The binder covers a patch of the target where a helix, studded with acidic side chains, lies beside several strands and a loop, with aromatic and aliphatic residues among the charged ones. The target is a DUF6894 domain-containing protein from an unclassified Mesorhizobium, and the binder is an antibody Fv. Nothing here is measured in an assay: all structures and effects on binding are a model's predictions.

Target sequence: MPRFFFDFADAGATYPDTEGTELPNVEAAKAEAATALAEIVRDRSRDGIYRELVVTVRSEIGEILLQVVARFEIATVPANTAPAPGRT

Starting design: VH: QVQLVQSGAEVKKPGSSVKVSCKASGYTFTHYRIHWVRQAPGQGLEWMGEIRPRDGKTDYNQRFKGRVTITADESTSTAYMELSSLRSEDTAVYYCARSMYYPPSSLAIWGQGTLVTVSS VL: DIVMTQTPLSLSVTPGQPASISCRSSQSLLDKYGKNLLHWYLQKPGQSPQLLIYEASRRASGVPDRFSGSGSGTDFTLKISRVEAEDVGVYYCMQSLQSPPTFGQGTKLEIK

Modelled complex:
Amino acid sequence: MPRFFFDFADAGATYPDTEGTELPNVEAAKAEAATALAEIVRDRSRDGIYRELVVTVRSEIGEILLQVVARFEIATVPANTAPAPGRT
Amino acid sequence: QVQLVQSGAEVKKPGSSVKVSCKASGYTFTHYRIHWVRQAPGQGLEWMGEIRPRDGKTDYNQRFKGRVTITADESTSTAYMELSSLRSEDTAVYYCARSMYYPPSSLAIWGQGTLVTVSS
Amino acid sequence: DIVMTQTPLSLSVTPGQPASISCRSSQSLLDKYGKNLLHWYLQKPGQSPQLLIYEASRRASGVPDRFSGSGSGTDFTLKISRVEAEDVGVYYCMQSLQSPPTFGQGTKLEIK
Repeated sequence: MPRFFFDFADAGATYPDTEGTELPNVEAAKAEAATALAEIVRDRSRDGIYRELVVTVRSEIGEILLQVVARFEIATVPANTAPAPGRT
Repeated sequence: QVQLVQSGAEVKKPGSSVKVSCKASGYTFTHYRIHWVRQAPGQGLEWMGEIRPRDGKTDYNQRFKGRVTITADESTSTAYMELSSLRSEDTAVYYCARSMYYPPSSLAIWGQGTLVTVSS
Repeated sequence: DIVMTQTPLSLSVTPGQPASISCRSSQSLLDKYGKNLLHWYLQKPGQSPQLLIYEASRRASGVPDRFSGSGSGTDFTLKISRVEAEDVGVYYCMQSLQSPPTFGQGTKLEIK
């Protein structure tokens, strides 16, 4: 079975996969990356800031095959419906 | 909820073996690594080894000199640690813990621990 | 193996006061991507360890903001801005830069 490498990135910090995983094909690697990223988002979505999480799937020869990207943000909605000063 | 539930306490004689189980739930078992860490009574923490459940690849602390075998069964979402040739110094609480598969760094989820007592 | 040294080994704190625990490694824990692979755990009496801080300064999910981590390379600090009774236990640092991962000897925190 071909071997795929799953490099992880979190807000610019990179975590290269030096071991790889044998999977039957690229579609299996895509599914693996997408599922793993979803679980990482769940585990890391605690502090209310913008986060970009990326898994890059590489072949054994180092070719980048695809990337799975998750972007998460908790936005505070300001109370900006108050009348502008001087409208009375 | 993510959970690691370990097998119950054991009392063993020197020279025997013990096999502790660690059942995972609430997550995709093959997406994370399982580590084993022990703590002798009144002592600190000592890393024993880890396993990648998807392909069974292991890494062991050489301090145990081949006495430790870590395995995983994907179909039951269970990891195992077997320690052979037990000595009284192996009396400890044995923990399993989960780290991320891709950045195998911090140990975010821990089992409840399994006390193994080795006495004659 | 990378040796992890904690100071102090024991700490007695009045409730509401700050606490500080130092961890020093025998070699740099900064990886080639700029991350410090140093983590902090609390083991409360009778419980399993729990992750407080990962990668020197990032709080784990559910950890109160009175806990903070700092430092780089070989010198790291865990701070508790205002100690509470529930903070009692033994604090461990751990490096994950090299196999085997290794722990500090622990710092026992008690309430006066």

Numbering runs sequentially along each chain and follows no antibody scheme. Binder residues are marked VH or VL, and unmarked residues belong to the target. Each mutant is built on and compared with the baseline, the best design so far.

Q: What do VH R54Y and VH R98K do together?

A: Computed binding goes down. In the baseline, VH R54 rests on T21 and forms a salt bridge with E32, while VH R98 pairs with D43. Disturbing either charge pair could explain the drop, but the mutant has no reliable pose and neither mutation can be singled out.

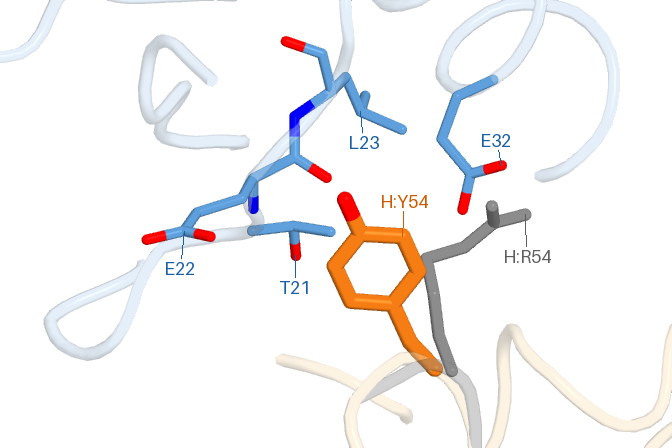
VH R54Y is overlaid on the earlier design's pose, with the old side chain gray, the new one orange, and target T21, E22, L23 and E32 blue. Each close-up shows one of several predicted models, with close polar atoms joined by dashes; the text follows the consensus of the predictions, so the two can differ.

Q: How does VH M100Q fare?

A: It comes out behind in the prediction. The methionine lies against F8 and I40, a greasy pair that probably suits a polar amide less well, though the glutamine cannot be placed with confidence.

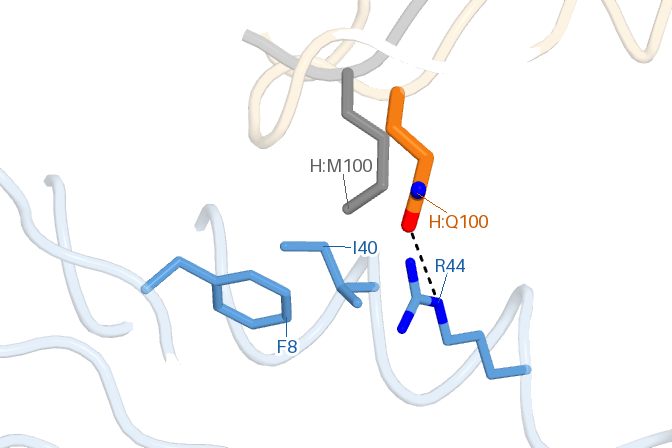
VH M100Q is shown with target F8, I40 and R44.

Q: What follows from VL Y33L?

A: Computed binding is about the same, and the baseline stays. The tyrosine leans on P16. The leucine's contacts are uncertain, but the aromatic ring seems dispensable.

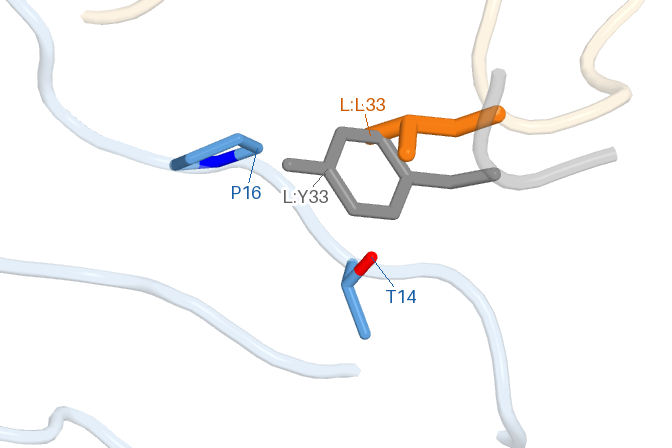
VL Y33L is shown with target T14 and P16.

Q: What is the effect of VH Y32R?

A: This mutant is inferior by the score. The tyrosine sits against E39 and hydrogen-bonds to D43. Arginine might look a natural partner for these acids, yet no dependable pose emerges, suggesting that opposite charge alone cannot replace the ring's fit.

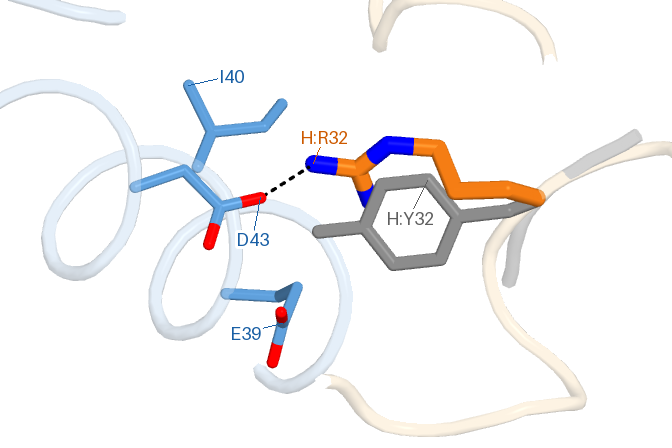
VH Y32R appears with target E39, I40 and D43.

Q: How does VL K35A compare?

A: The prediction is roughly level, so the mutation is not kept. The lysine hydrogen-bonds to the T14 backbone and lies along Y15. These contacts appear to add little in this design, although the mutant's pose is unresolved.

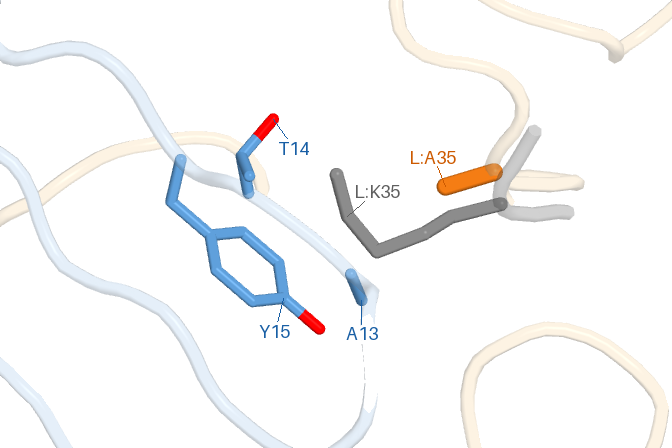
VL K35A appears with target A13, T14 and Y15.

Q: What happens with VL Y33N plus VL K35H?

A: Computed binding goes up sharply, and this mutant becomes the baseline. In CDR-L1, VL N33 still touches P16, while VL H35 preserves the lysine's contacts with T14 and Y15 and adds A13. The compact ring may fit this strand better, but the gain belongs to the pair.

Other contacts rearrange too. VH Y101 settles against A36 and I40, VH Y32 moves its hydrogen bond from D43 to E39, VH M100 leaves I40, and VH Y102 stops packing against F6.

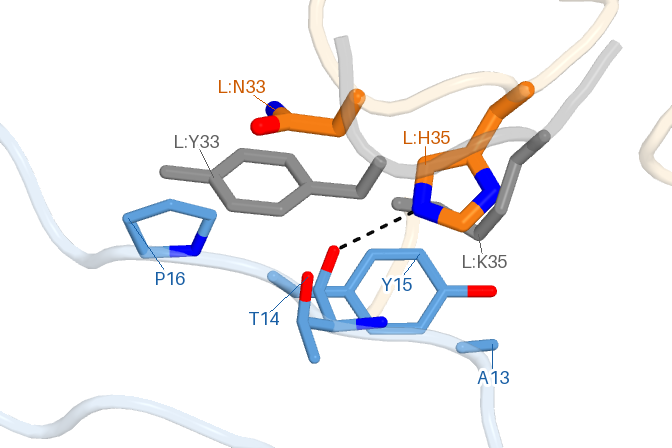
VL K35H and VL Y33N are shown with target A13, T14, Y15 and P16.

Q: What does VL H35I do?

A: It falls behind in the prediction. Isoleucine still covers A13 and Y15, but its side chain cannot hydrogen-bond to the T14 backbone. VL N33 picks up such a bond, apparently without making up the loss.

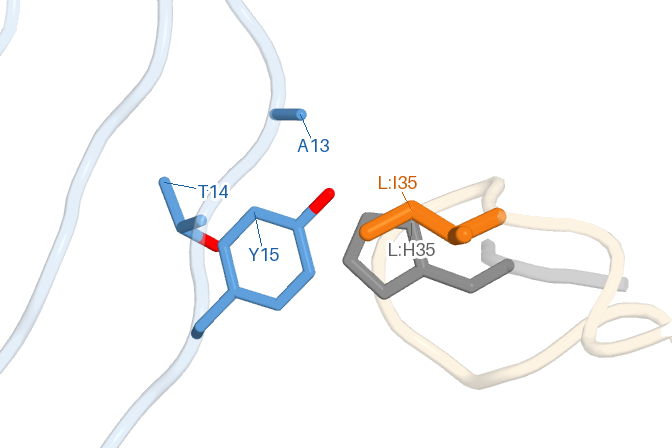
VL H35I is drawn with target A13, T14 and Y15.

Q: How do VH H31L and VL H35N fare as a pair?

A: They roughly tie with the baseline by the score, and the pair is set aside. VH L31 stays against E32, T35 and A36 but lacks the histidine's hydrogen bonds to E32 and E39. VL N35 holds T14 and Y15 but loses A13. A tie can mean two neutral mutations or two that cancel.

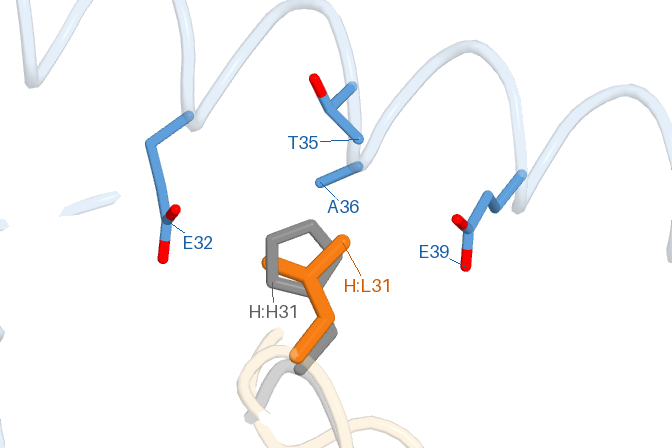
VH H31L is drawn with target E32, T35, A36 and E39.

Q: What is the result of VL N33I?

A: Computed binding goes down steeply. The asparagine rests on P16, whereas isoleucine meets T14. Over at the helix, VH Y101 loses A36 and I40, and VH Y32 loses its bond to E39. Since leucine is tolerated here in the starting design, shape or context may matter more than hydrophobicity.

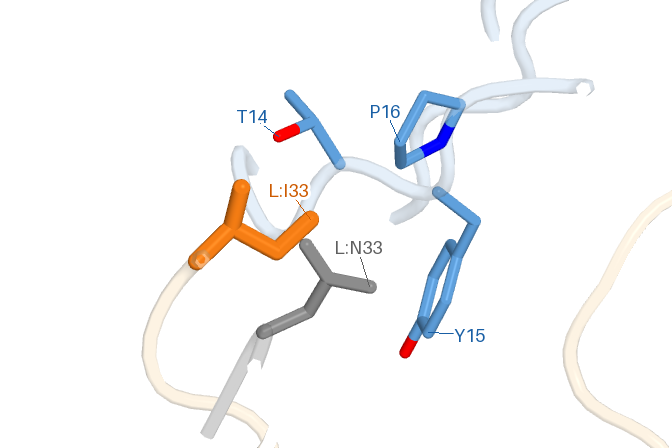
VL N33I is shown with target T14, Y15 and P16.

Q: Where does VH R52T stand?

A: By the score, it is inferior. This CDR-H2 arginine forms a salt bridge with E19 and hydrogen-bonds to T21 and the G20 backbone. The short threonine makes no lasting contact, and losing hold of the loop seems to outweigh any relief from the like charge of R3 nearby.

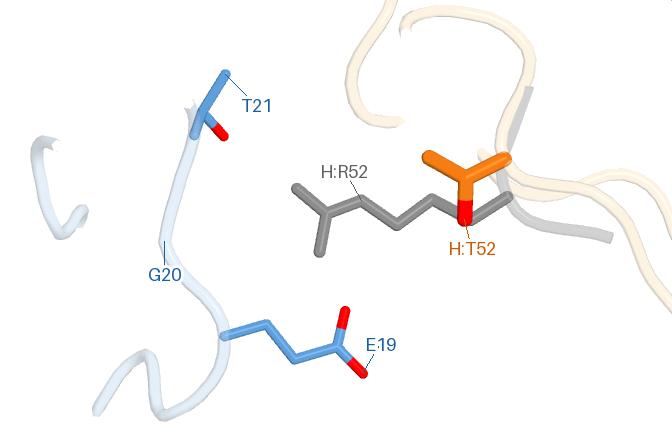
VH R52T is shown with target E19, G20 and T21.

Q: What does VH H31L do alone?

A: It comes out ahead in the prediction and joins the baseline. Leucine gives up the hydrogen bonds to E32 and E39 while staying against E32, T35 and A36. Nonpolar packing on this stretch of helix appears to be worth more than those bonds. The earlier tie therefore probably reflects a cost from VL H35N.

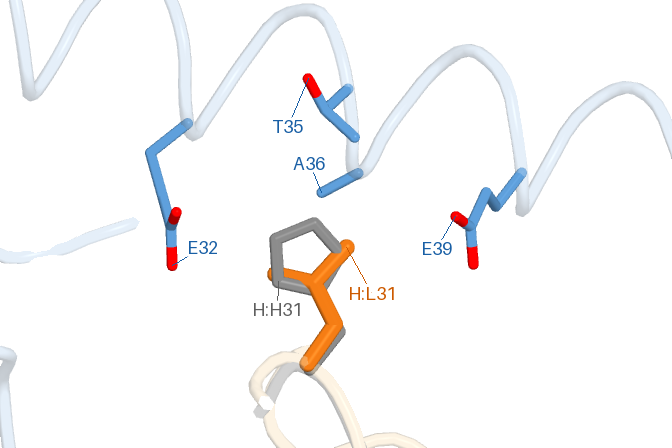
VH H31L appears with target E32, T35, A36 and E39.

Q: How does VH R54L compare?

A: It is far inferior by the score. The mutant has no trustworthy pose, but leucine cannot reproduce the arginine's salt bridge with E32, which is the likely cause.

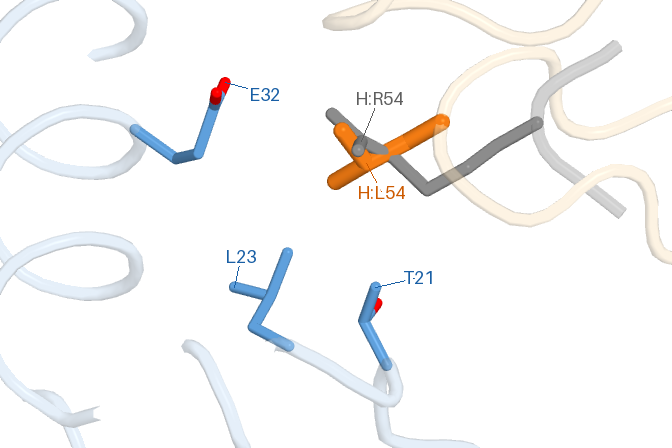
VH R54L appears with target T21, L23 and E32.

Q: What comes of VH S106I?

A: Computed binding goes up, and the mutation is carried forward. Neither serine nor isoleucine makes steady contact with the target from this CDR-H3 position. However, VH Y101 now reaches F8, and VH Y102 both touches and hydrogen-bonds to D10. The larger side chain may act indirectly by shaping the loop.

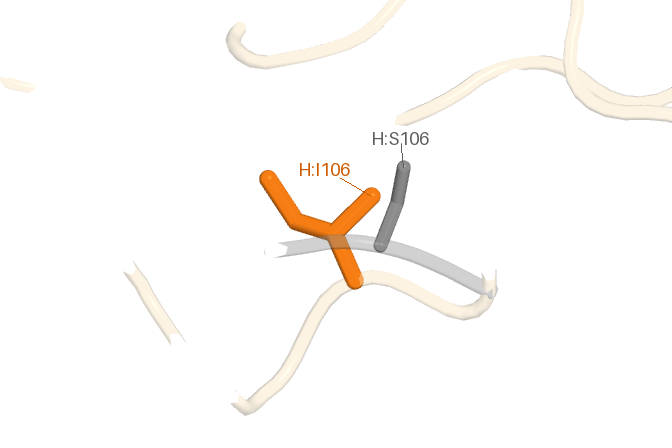
VH S106I is shown with no target residue close enough to be drawn.

Q: What happens when VH G26Y accompanies VH Y101H?

A: The mutant lands far behind in the prediction. The glycine's backbone bond to R42 gives way to a tyrosine that only grazes E39. VH H101 bonds to E39, abandoning the hydrophobic patch of F8, A36 and I40. The pose shifts, and VH L31 loses E32 and T35. Either mutation, or both, could be responsible.

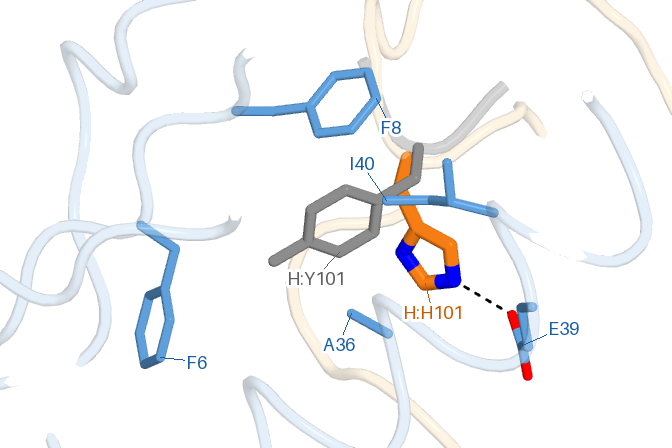
VH Y101H is drawn with target F6, F8, A36, E39 and I40.

Q: What is the effect of VH R54S?

A: Computed binding goes down by a wide margin. Serine keeps neither the contact with T21 nor the salt bridge with E32, and neighbouring VH R52 loses its bond to T21. Taken with the leucine mutant, this points to a need for arginine's reach and charge.

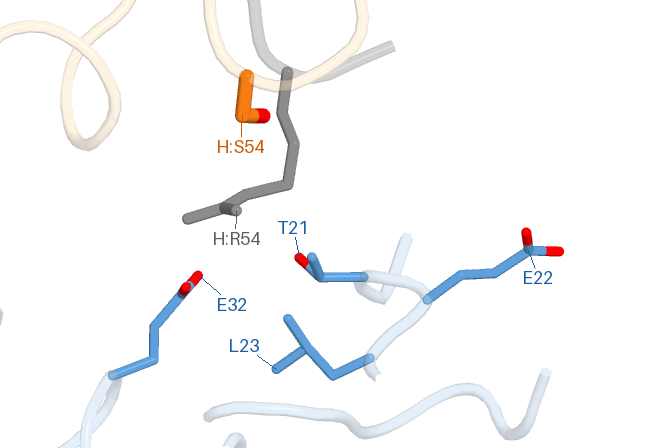
VH R54S is drawn with target T21, E22, L23 and E32.

Q: How does VH T28K fare?

A: The score puts it far below the baseline. Threonine holds E39 through both its backbone and its side chain. Lysine retains the backbone bond and gains a salt bridge with E32, while VH Y101 loses F8 and VH Y102 no longer lies against D10. The new charge pair apparently cannot repay the lost hydroxyl bond and packing.

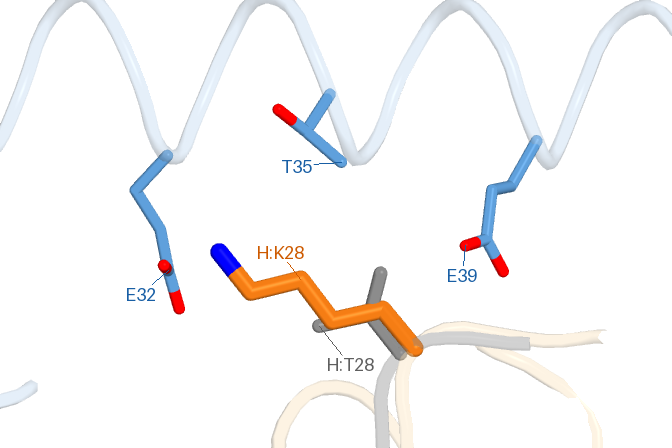
VH T28K is shown with target E32, T35 and E39.

Q: What do VH L31N and VH M100V do in combination?

A: They come out far behind in the prediction. Where leucine covers E32, T35 and A36, asparagine merely brushes the first two. VH M100V trades a faint contact with R44 for one with D43. Lost helix packing is a plausible cause, but valine could also disturb CDR-H3, where VH Y101 loses F8 and VH Y102 its bond to D10.

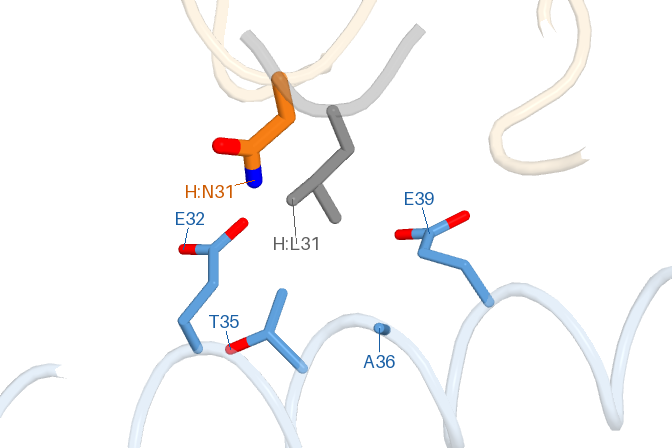
VH L31N is shown with target E32, T35, A36 and E39.

Q: What does VL H35N do alone?

A: It is inferior by the score. Asparagine keeps the hydrogen bond to the T14 backbone but here loses A13 and Y15. This mirrors isoleucine, which keeps the packing and loses the bond, so histidine is probably favoured for supplying both.

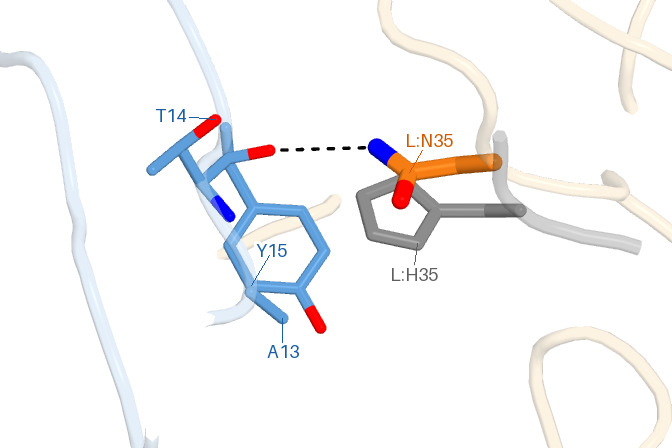
VL H35N appears with target A13, T14 and Y15.

The best design overall carries VH H31L, VH S106I, VL Y33N and VL K35H. Its computed binding is far above that of the start, and its interface is predicted with confidence.

Final design: VH: QVQLVQSGAEVKKPGSSVKVSCKASGYTFTLYRIHWVRQAPGQGLEWMGEIRPRDGKTDYNQRFKGRVTITADESTSTAYMELSSLRSEDTAVYYCARSMYYPPSILAIWGQGTLVTVSS VL: DIVMTQTPLSLSVTPGQPASISCRSSQSLLDKNGHNLLHWYLQKPGQSPQLLIYEASRRASGVPDRFSGSGSGTDFTLKISRVEAEDVGVYYCMQSLQSPPTFGQGTKLEIK

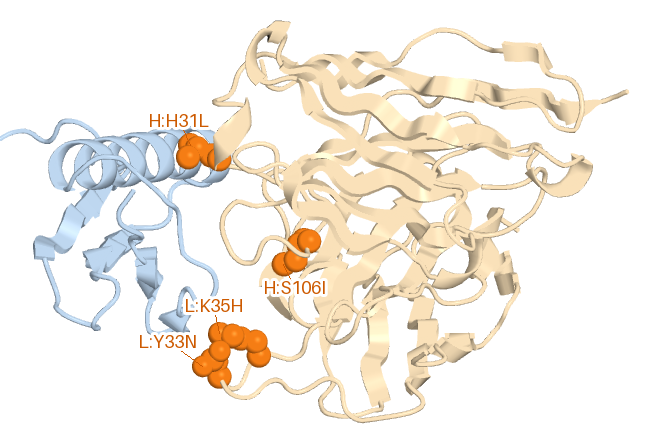
The whole final complex is shown with the target pale blue, the binder pale orange, and side chains that differ from the start as orange spheres.

Against this target, the predictions favour long, positive side chains facing particular acids: arginine at VH 54 for E32 and at VH 52 for E19. Along the helix, they favour a nonpolar leucine at VH 31, with threonine at VH 28 and tyrosine at VH 32 hydrogen-bonding to E39. In CDR-H3, VH Y101 covers F8, A36 and I40 and VH Y102 reaches D10, seemingly helped by isoleucine at VH 106. Beside A13 to P16, the preferred pair is asparagine at VL 33 and histidine at VL 35, whose ring both packs and bonds to the backbone.

The predictions disfavour short or uncharged replacements for the two arginines, isoleucine at VL 33, and side chains at VL 35 that do only half of histidine's job. They also argue against adding positive charge simply because the surface is acidic, since computed binding goes down when it is placed at VH 28 or VH 32.